Changing an antibody Fv against a ketopantoate reductase C-terminal domain-containing protein

Target, from Actinomycetota: MDSAGFGGIDSMREEQLRLMNEEINEVIRRRGDRGAAELVPGVEAVMRRYGVPEPATEGLIQWIDKAIASAETTGAG

Starting Fv: VH: QVQLVQSGAEVKKPGASVKVSCKASGYTFRIDDYNWVRQAPGQGLEWMGWISPLLKLTNYAQKVQGRVTMTADTSTSTAYMDLRSLRSDDTAVYYCARGNSGGLVIIGGFFDVWGQGTTVTVSS VL: DIVMTQTPLSLSVTPGQPASISCKSSQSLPPFFGRILLYWYLQKPGQPPQLLIYEASNRESGVPDRFSGSGSGTDFTLKISRVEAEDVGIYYCMQAFRMPYTFGQGTKVEIK

This is the structural model for those sequences.
Amino acid sequence: MDSAGFGGIDSMREEQLRLMNEEINEVIRRRGDRGAAELVPGVEAVMRRYGVPEPATEGLIQWIDKAIASAETTGAG
Amino acid sequence: QVQLVQSGAEVKKPGASVKVSCKASGYTFRIDDYNWVRQAPGQGLEWMGWISPLLKLTNYAQKVQGRVTMTADTSTSTAYMDLRSLRSDDTAVYYCARGNSGGLVIIGGFFDVWGQGTTVTVSS
Amino acid sequence: DIVMTQTPLSLSVTPGQPASISCKSSQSLPPFFGRILLYWYLQKPGQPPQLLIYEASNRESGVPDRFSGSGSGTDFTLKISRVEAEDVGIYYCMQAFRMPYTFGQGTKVEIK
């Protein structure tokens, strides 16, 4: 089986995904001058509350960097 | 260049299974989601589901729920779609598409890169 | 499921003339984090679909400015100000506001 295969919560309700998105975006919004690595604990805590398996740290940092860049272009900072 | 390259055409009999691969290159595979969309001959586009390698989550369209498994291998930057119990109405071109949600975690249909398509023909 | 209805299903256009395609959703597509999750794709003959317009009104990188999108709620429009030969193909709208994501039936654009 592939290393990043099915994570066991393929039935997560769409509403839970939306709520998780809201909480992660709030962590990004309140970041101040922190970079992606410093936000990992907060983002991971949200993901665990919604039952998401822990992603690899490097992948999560890269993803948070992308989310920060996106927030800066929308002015949602 | 950012690309999604899919496996070759398949001819199958009803009741068989097919597994289509979608290899990403030119960017970081694990941080995007991968959507599968199919198109029956002369028909429109039908979304089948997505996989998030980062979050290890999947979501399948109800129409194919129970017959489809989507997986990913981050070490080879490859997403897979396995469709079982094939029927003649599964004959279609199957596309993978990168989801780039513009800062949203998984929600959004920003499919900015598409694979070339894989023709699957199911006939007896 | 949200049904996406495109009109017309087929257009035959003289080169250089405008074209307009309507997409109507069976349910409102309200903004999600300020973004309307409505997309336009073009499928040229023999090719996979390509993204033209994201989030109702934004042109994807490399898309000529003769393409524009607009709309909100249930009513969305794609306009091509001057149709060129390279614009032939089938245009699809898609909503990603709720799963399953759904496409319109497609609008075939041909040169007359």
């Amino acid at each position: 089986m592939d290393s990043a295969g099915f994570g066991g919560i393929d039935s997560m309700r769409e509403e839970q995904l939306r709520l998780m998105n809201e909480e992660i975006n709030e962590v990004i919004r309140r970041r101040g001058d922190r970079g992606a690595a410093e936000l990992v604990p907060g983002v991971e805590a949200v993901m665990r509350r919604y039952g998401v398996p822990e992603p690899a740290t490097e992948g999560l940092i890269q993803w948070i960097d992308k989310a920060i860049a996106s927030a800066e272009t929308t002015g949602a900072g | 260049q950012v690309q999604l390259v899919q496996s070759g055409a398949e001819v199958k009999k009803p009741g068989a299974s097919v597994k289509v691969s979608c290899k990403a290159s030119g960017y970081t595979f694990r941080i995007d989601d991968y959507n599968w969309v199919r198109q029956a001959p002369g028909q429109g586009l039908e979304w089948m589901g997505w996989i998030s390698p980062l979050l290890k989550l999947t979501n399948y369209a109800q129409k194919v729920q129970g017959r489809v498994t989507m997986t990913a291998d981050t070490s080879t930057s490859t997403a897979y779609m396995d469709l079982r119990s094939l029927r003649s109405d599964d004959t279609a071109v199957y596309y993978c598409a990168r989801g780039n949600s513009g800062g949203l975690v998984i929600i959004g249909g920003f499919f900015d890169v598409w694979g070339q398509g894989t023709t699957v023909t199911v006939s007896s | 499921d949200i049904v996406m209805t495109q009109t017309p299903l087929s257009l035959s256009v003289t080169p250089g003339q405008p074209a307009s395609i309507s997409c109507k959703s069976s349910q409102s597509l309200p903004p999600f984090f300020g973004r309307i999750l409505l997309y336009w794709y073009l499928q040229k003959p023999g090719q996979p679909p390509q993204l033209l317009i994201y989030e109702a009104s934004n042109r994807e990188s490399g898309v000529p400015d003769r393409f524009s999108g607009s709309g909100s709620g249930t009513d969305f429009t794609l306009k091509i100000s001057r149709v060129e030969a390279e614009d032939v193909g089938i245009y699809y709208c898609m909503q990603a506001f709720r799963m399953p994501y759904t496409f319109g039936q497609g609008t075939k654009v041909e040169i007359k």

The site is largely helical. The heavy chain covers target Met47, Gly59 and Trp63 and pairs with Lys66, while the light chain meets target Glu14, Arg18 and Asn21. Numbering is sequential along each chain. All structures here are modeled, so read every effect on binding as a prediction, not a measurement. Each mutant is compared with the parent, the best design so far.

Q: Heavy-chain Lys56 rests against target Pro53, Gly103 grazes target Asn25 and Ser70, and Ile107 meets target Arg18. What does p.Lys56Val/p.Gly103Leu/p.Ile107Leu do?

A: Predicted affinity falls sharply, and no reliable placement emerges. Leucine may crowd position 103, but the changes cannot be separated.

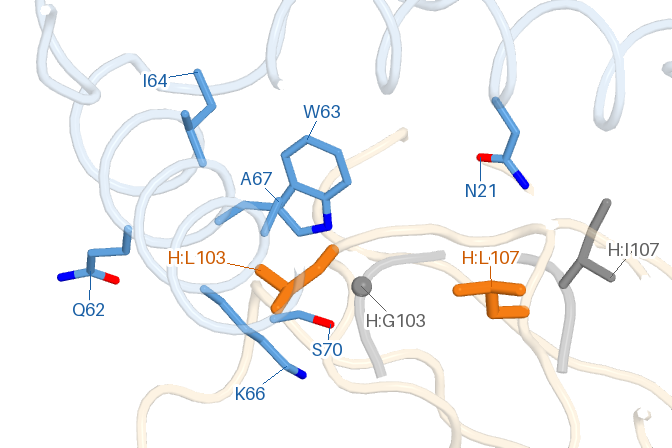
Heavy-chain p.Gly103Leu/p.Ile107Leu laid onto the parent's pose near target Asn21, Trp63 and Ser70, with old side chains gray, new ones orange and target residues blue. The close-ups each come from a single predicted structure, whose polar contacts are dashed; the text follows the consensus of the predictions, so the two can differ.

Q: What about heavy-chain p.Lys56Arg/p.Thr58Ala, where Lys56 touches target Pro53 and Thr58 brushes target Asp10?

A: This mutant is predicted to bind better and becomes the parent. The pose shifts, and both new residues make backbone-to-backbone hydrogen bonds with target Asp10. Heavy-chain Ile51 gains target Ile9, and Asn59 bonds to the target Met12 backbone. Securing this loop probably outweighs the lost bond between heavy-chain Asn100 and target Lys66.

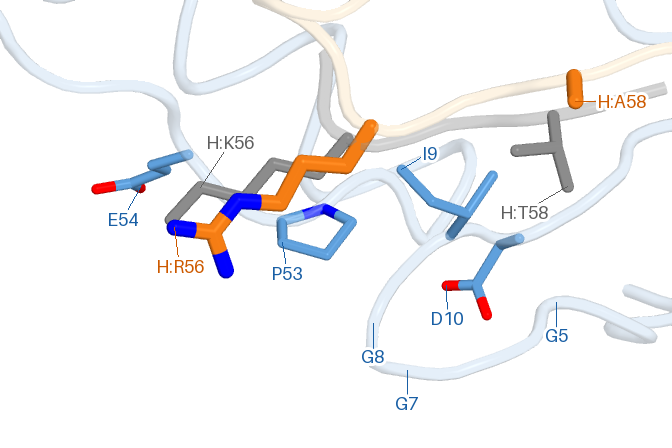
Heavy-chain p.Lys56Arg/p.Thr58Ala near target Ile9, Asp10 and Pro53.

Q: Heavy-chain Leu55 contacts target Met47, while the backbones of light-chain Phe97 and Met99 bond to target Arg18 and Glu14, respectively. How does heavy-chain p.Leu55Ile fare with light-chain p.Phe97Val/p.Met99Arg?

A: It is predicted to bind much worse. Ile55 keeps its contact and Arg99 adds a salt bridge to target Glu14, but Val97 lets go and heavy-chain Arg56 loses its bond to target Asp10. The new charge pair apparently cannot compensate.

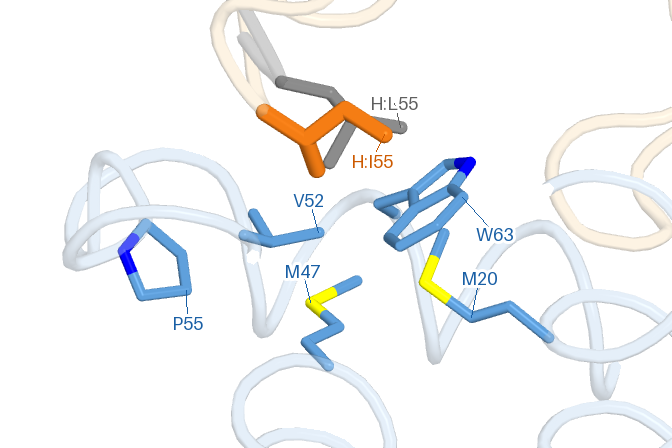
Heavy-chain p.Leu55Ile near target Met47, Val52 and Trp63.

Q: Heavy-chain Arg56 bonds to target Asp10, Leu57 lies against target Asp10 and Met12, and Ile107 skims target Asn21. What follows from p.Arg56Tyr/p.Leu57Lys/p.Ile107Gln?

A: The calculation strongly disfavors it and finds no dependable pose. Disturbing two residues that hold the target loop is a possible cause.

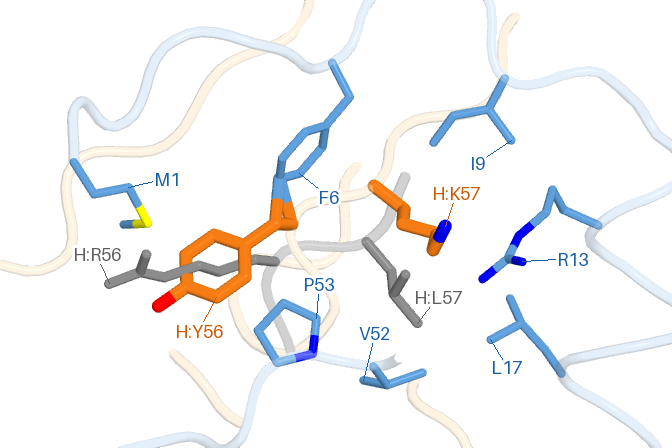
Heavy-chain p.Arg56Tyr/p.Leu57Lys near target Phe6, Ile9 and Val52.

Q: Heavy-chain Asp32 forms a salt bridge with target Lys66, while Arg30 brushes target Gly59 and Gln62, and Ser101 target Ser70. What is the effect of p.Arg30Pro/p.Asp32Ser/p.Ser101Ala?

A: It is predicted to be harmful. The pose shifts, Pro30 and Ala101 hold no steady contact, and Ser32 only grazes target Lys66. Losing the charge pair is a plausible cost, despite a new bond from heavy-chain Thr28 to target Gln62.

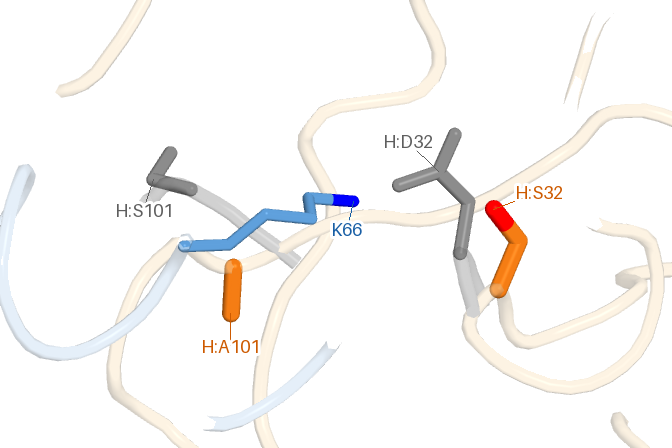
Heavy-chain p.Asp32Ser/p.Ser101Ala beside target Lys66.

Q: Heavy-chain Leu54 nestles against target Pro55, Gly59 and Trp63, and light-chain Phe97 bonds to target Arg18. What happens with heavy-chain p.Leu54Ala and light-chain p.Phe97Leu?

A: Predicted affinity falls steeply, with no trustworthy arrangement. Alanine probably leaves a hydrophobic patch unfilled, though position 97 again loses its ring too.

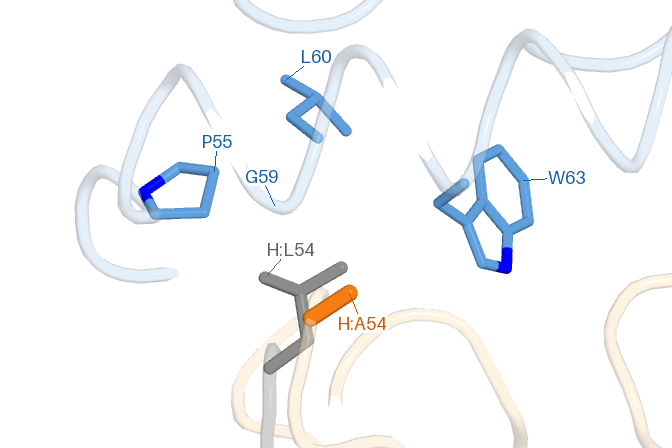
Heavy-chain p.Leu54Ala near target Pro55, Gly59, Leu60 and Trp63.

Q: Heavy-chain Val105 touches target Trp63 and bonds through its backbone to target Asn21; light-chain Arg35 bonds to target Ser70. How do heavy-chain p.Val105Asn and light-chain p.Arg35Leu fare?

A: Together they are predicted to be very damaging, and the model cannot place the Fv reliably. Either could be responsible: one puts a polar group by an aromatic ring, the other removes a hydrogen-bond donor.

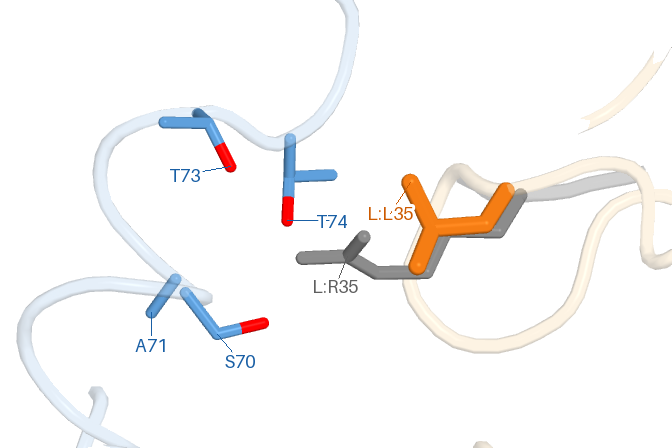
Light-chain p.Arg35Leu laid onto the parent's pose near target Ser70 and Thr74.

Q: Heavy-chain Gly103 has no steady contact, and Val105 meets target Asn21 and Trp63. What does p.Gly103Ala/p.Val105Leu do?

A: It is predicted to be tolerated, without gain, so the parent stays. Leu105 keeps both contacts, while Ala103 touches target Ala67 and bonds through its backbone to target Asn25. The pose shifts, and lost contacts with target Ile9 and Asp10 may cancel these additions.

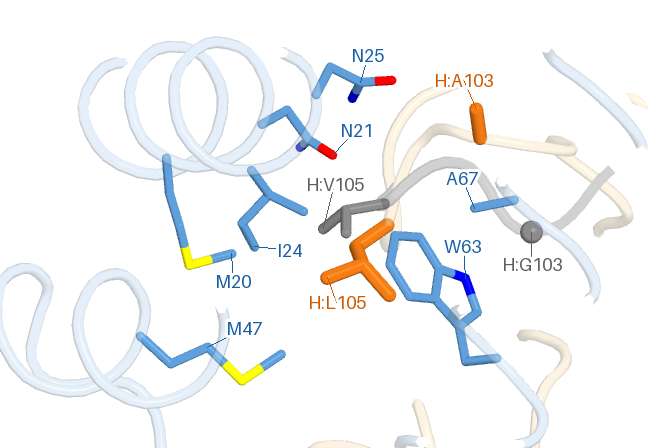
Heavy-chain p.Gly103Ala/p.Val105Leu near target Asn21, Asn25, Trp63 and Ala67.

Q: Heavy-chain Ile31 contacts target Gly59 and Gln62, Ile107 skims target Asn21, and light-chain Phe32 lies against target Arg18. What comes of heavy-chain p.Ile31Val/p.Ile107Gly with light-chain p.Phe32Tyr?

A: Predicted affinity rises, and this becomes the parent. Val31 also reaches target Trp63, Gly107 makes no steady contact, and Tyr32 keeps its contact while adding a hydrogen bond to target Asn21. A snugger fit and the new hydroxyl may both help; no change is tested alone.

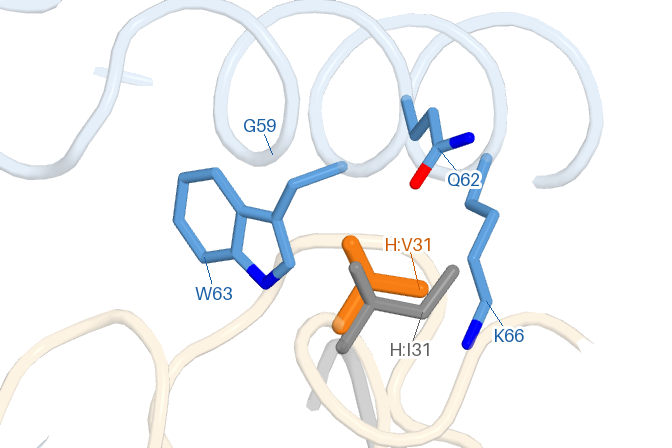
Heavy-chain p.Ile31Val near target Gly59, Gln62 and Trp63.

Q: With heavy-chain Val105 meeting target Asn21 and Trp63, and light-chain Phe97 bonded to target Arg18, what do heavy-chain p.Val105Ile and light-chain p.Phe97Tyr do?

A: Predicted binding is about level, and neither is kept. Tyr97 preserves the backbone bond, while Ile105 merely brushes target Asn21. The contacts do not explain why that loss costs so little.

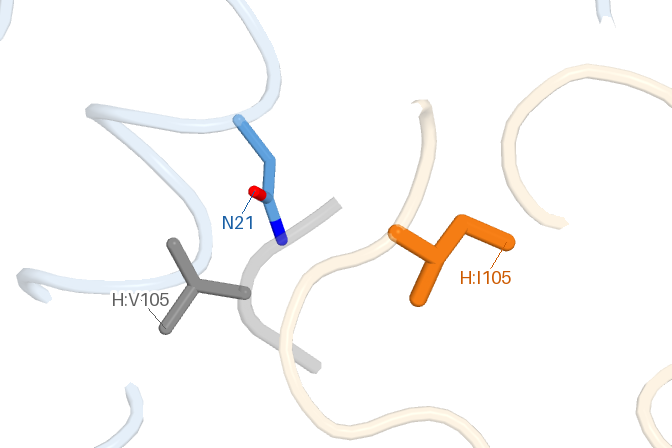
Heavy-chain p.Val105Ile beside target Asn21, with the parent laid onto the new pose.

Q: Heavy-chain Asp33 has no steady target partner. What if p.Asp33Pro accompanies light-chain p.Phe97Tyr, at the bond to target Arg18?

A: The pair is predicted to be harmless but no improvement. Pro33 stays unengaged and Tyr97 keeps the bond. Elsewhere, gains at target Phe6 and Val52 may balance losses at target Ile9, Pro55 and Gly59.

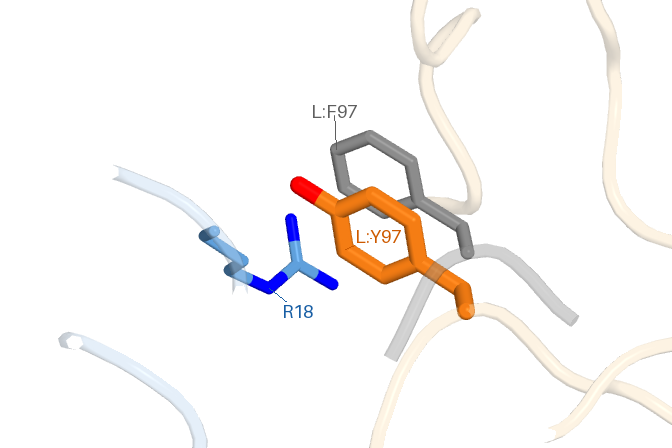
Light-chain p.Phe97Tyr beside target Arg18.

Q: Heavy-chain Leu57 touches target Asp10 and Met12, Asn59 bonds to the target Met12 backbone, and light-chain Gly34 grazes target Thr74. How does heavy-chain p.Leu57Met/p.Asn59Ser fare with light-chain p.Gly34Tyr?

A: It is predicted to bind worse. In a shifted pose, Met57 turns to target Phe6 and Val52, Ser59 bonds to target Asp10, and Tyr34 reaches target Ala76. These seem poor replacements for the lost bonds of heavy-chain Arg56 and Asn59 to the loop's backbone.

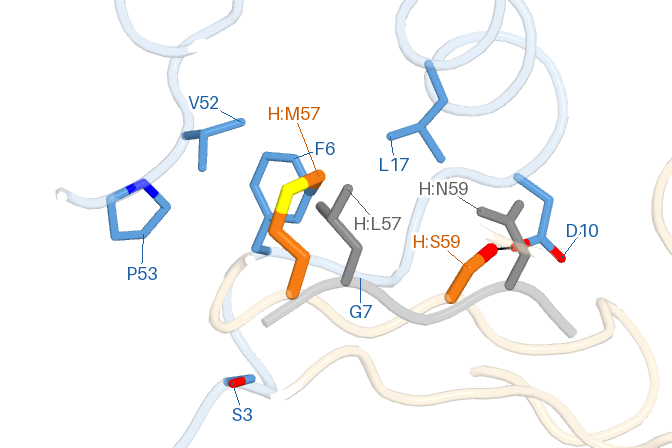
Heavy-chain p.Leu57Met/p.Asn59Ser near target Phe6, Asp10 and Val52.

Q: Heavy-chain Asn59 and Val105 bond to target Met12 and Asn21, respectively, and light-chain Gly34 skims target Thr74. What about heavy-chain p.Asn59Asp/p.Val105Ile with light-chain p.Gly34Ala?

A: The calculation disfavors it. Both bonds give way to faint contact, and Ala34 has no steady partner. Ile105 was tolerated earlier, so suspicion falls on Ala34 or on Asp59, whose charged side chain cannot donate a hydrogen bond.

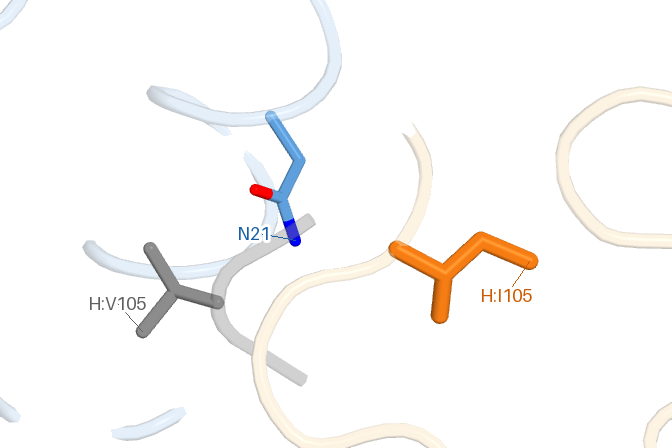
Heavy-chain p.Val105Ile beside target Asn21, with the parent laid onto the new pose.

Q: Heavy-chain Arg30 lightly touches target Ala56, Glu58 and Gly59. What does p.Arg30Thr do alongside light-chain p.Phe97Tyr, at the bond to target Arg18?

A: Predicted affinity hardly moves, and the parent stays. Thr30 still brushes target Gly59 and Tyr97 retains its bond, suggesting that the arginine contributes little.

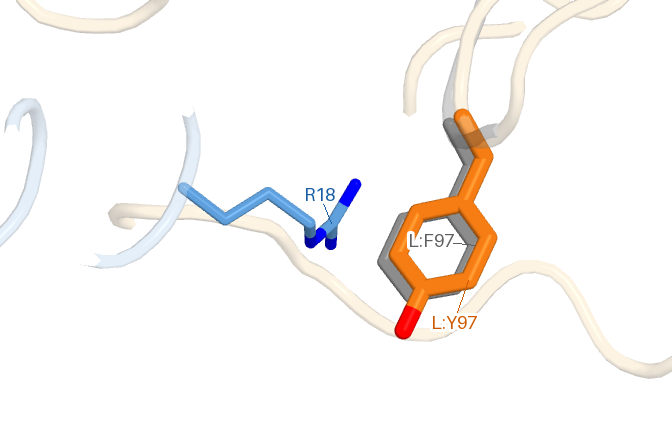
Light-chain p.Phe97Tyr next to target Arg18.

Q: Heavy-chain Val31 sits against target Gly59, Gln62 and Trp63, and light-chain Met99 touches and bonds to target Glu14. What follows from heavy-chain p.Val31Gln with light-chain p.Met99Glu?

A: The mutant is predicted to bind far worse. Gln31 retains only target Gln62, and heavy-chain Arg56 loses its bond to target Asp10. Glu99 keeps its contacts but puts like charges together. Arginine there also accompanied a large predicted loss, so an uncharged residue may suit best.

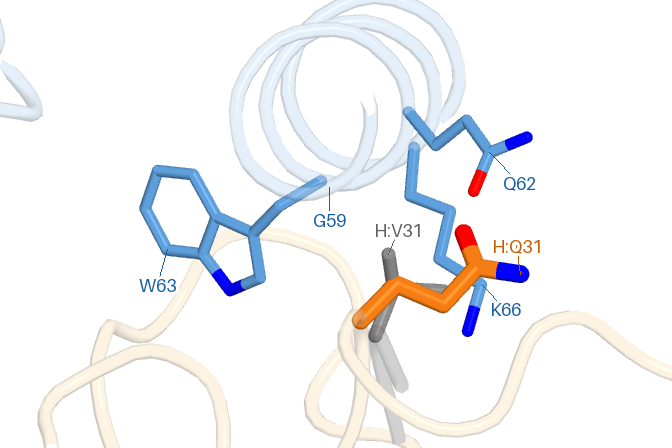
Heavy-chain p.Val31Gln near target Gly59, Gln62 and Trp63.

Q: Heavy-chain Ile51 contacts target Ile9, and Gly103 grazes target Trp63, Lys66 and Ala67. What does p.Ile51Pro/p.Gly103Leu do?

A: It is predicted to be highly damaging. The pose shifts, Pro51 disengages, Leu103 makes only glancing contacts, and heavy-chain Val31 loses its hold. Proline may distort the strand, and both mutants carrying Leu103 hint at limited room there.

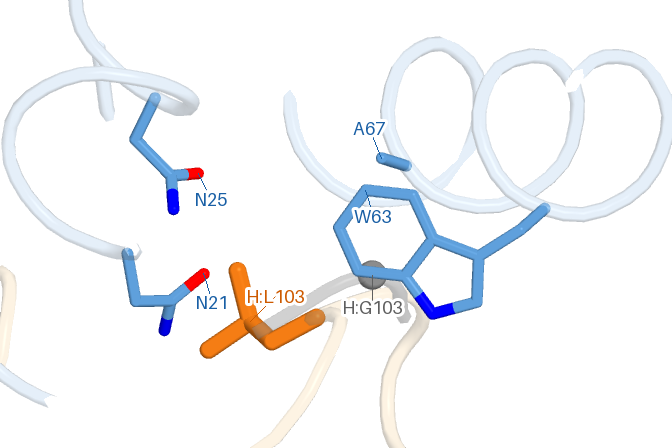
Heavy-chain p.Gly103Leu near target Asn21, Asn25, Trp63 and Ala67.

The best design carries heavy-chain p.Ile31Val/p.Lys56Arg/p.Thr58Ala/p.Ile107Gly and light-chain p.Phe32Tyr. It is predicted to bind far better than the start, with a moderately confident interface.

Final Fv: VH: QVQLVQSGAEVKKPGASVKVSCKASGYTFRVDDYNWVRQAPGQGLEWMGWISPLLRLANYAQKVQGRVTMTADTSTSTAYMDLRSLRSDDTAVYYCARGNSGGLVIGGGFFDVWGQGTTVTVSS VL: DIVMTQTPLSLSVTPGQPASISCKSSQSLPPYFGRILLYWYLQKPGQPPQLLIYEASNRESGVPDRFSGSGSGTDFTLKISRVEAEDVGIYYCMQAFRMPYTFGQGTKVEIK

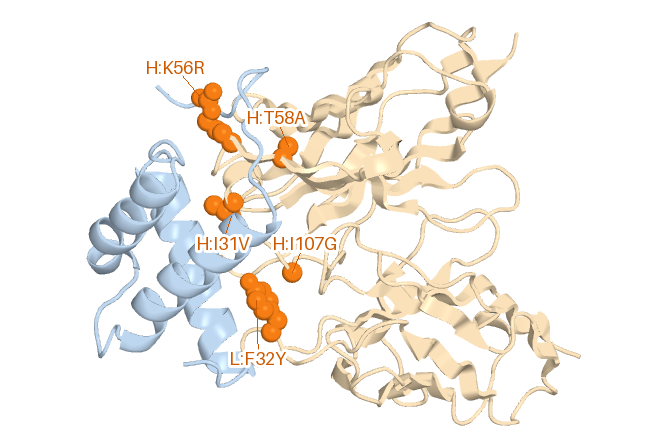
The final complex, target pale blue and binder pale orange, with side chains that differ from the start as orange spheres.

What does this target want? The predictions favor aliphatic side chains at heavy-chain 31, 54, 55 and 105 over the patch around target Met47, Gly59 and Trp63, with heavy-chain Asp32 facing target Lys66. They favor holding the target loop from Ile9 to Met12 with heavy-chain Ile51 and Leu57, the backbones of Arg56 and Ala58, and a hydrogen bond from Asn59. In the light chain, they favor Tyr32 at target Arg18 and Asn21, an aromatic residue at 97, and Met99 at target Glu14.

They weigh against bulk at heavy-chain 103, polar residues at heavy-chain 31 or 105, charge at light-chain 99, and trading away the bonds to the loop's backbone. Every mutant combines changes, so these preferences remain inferences.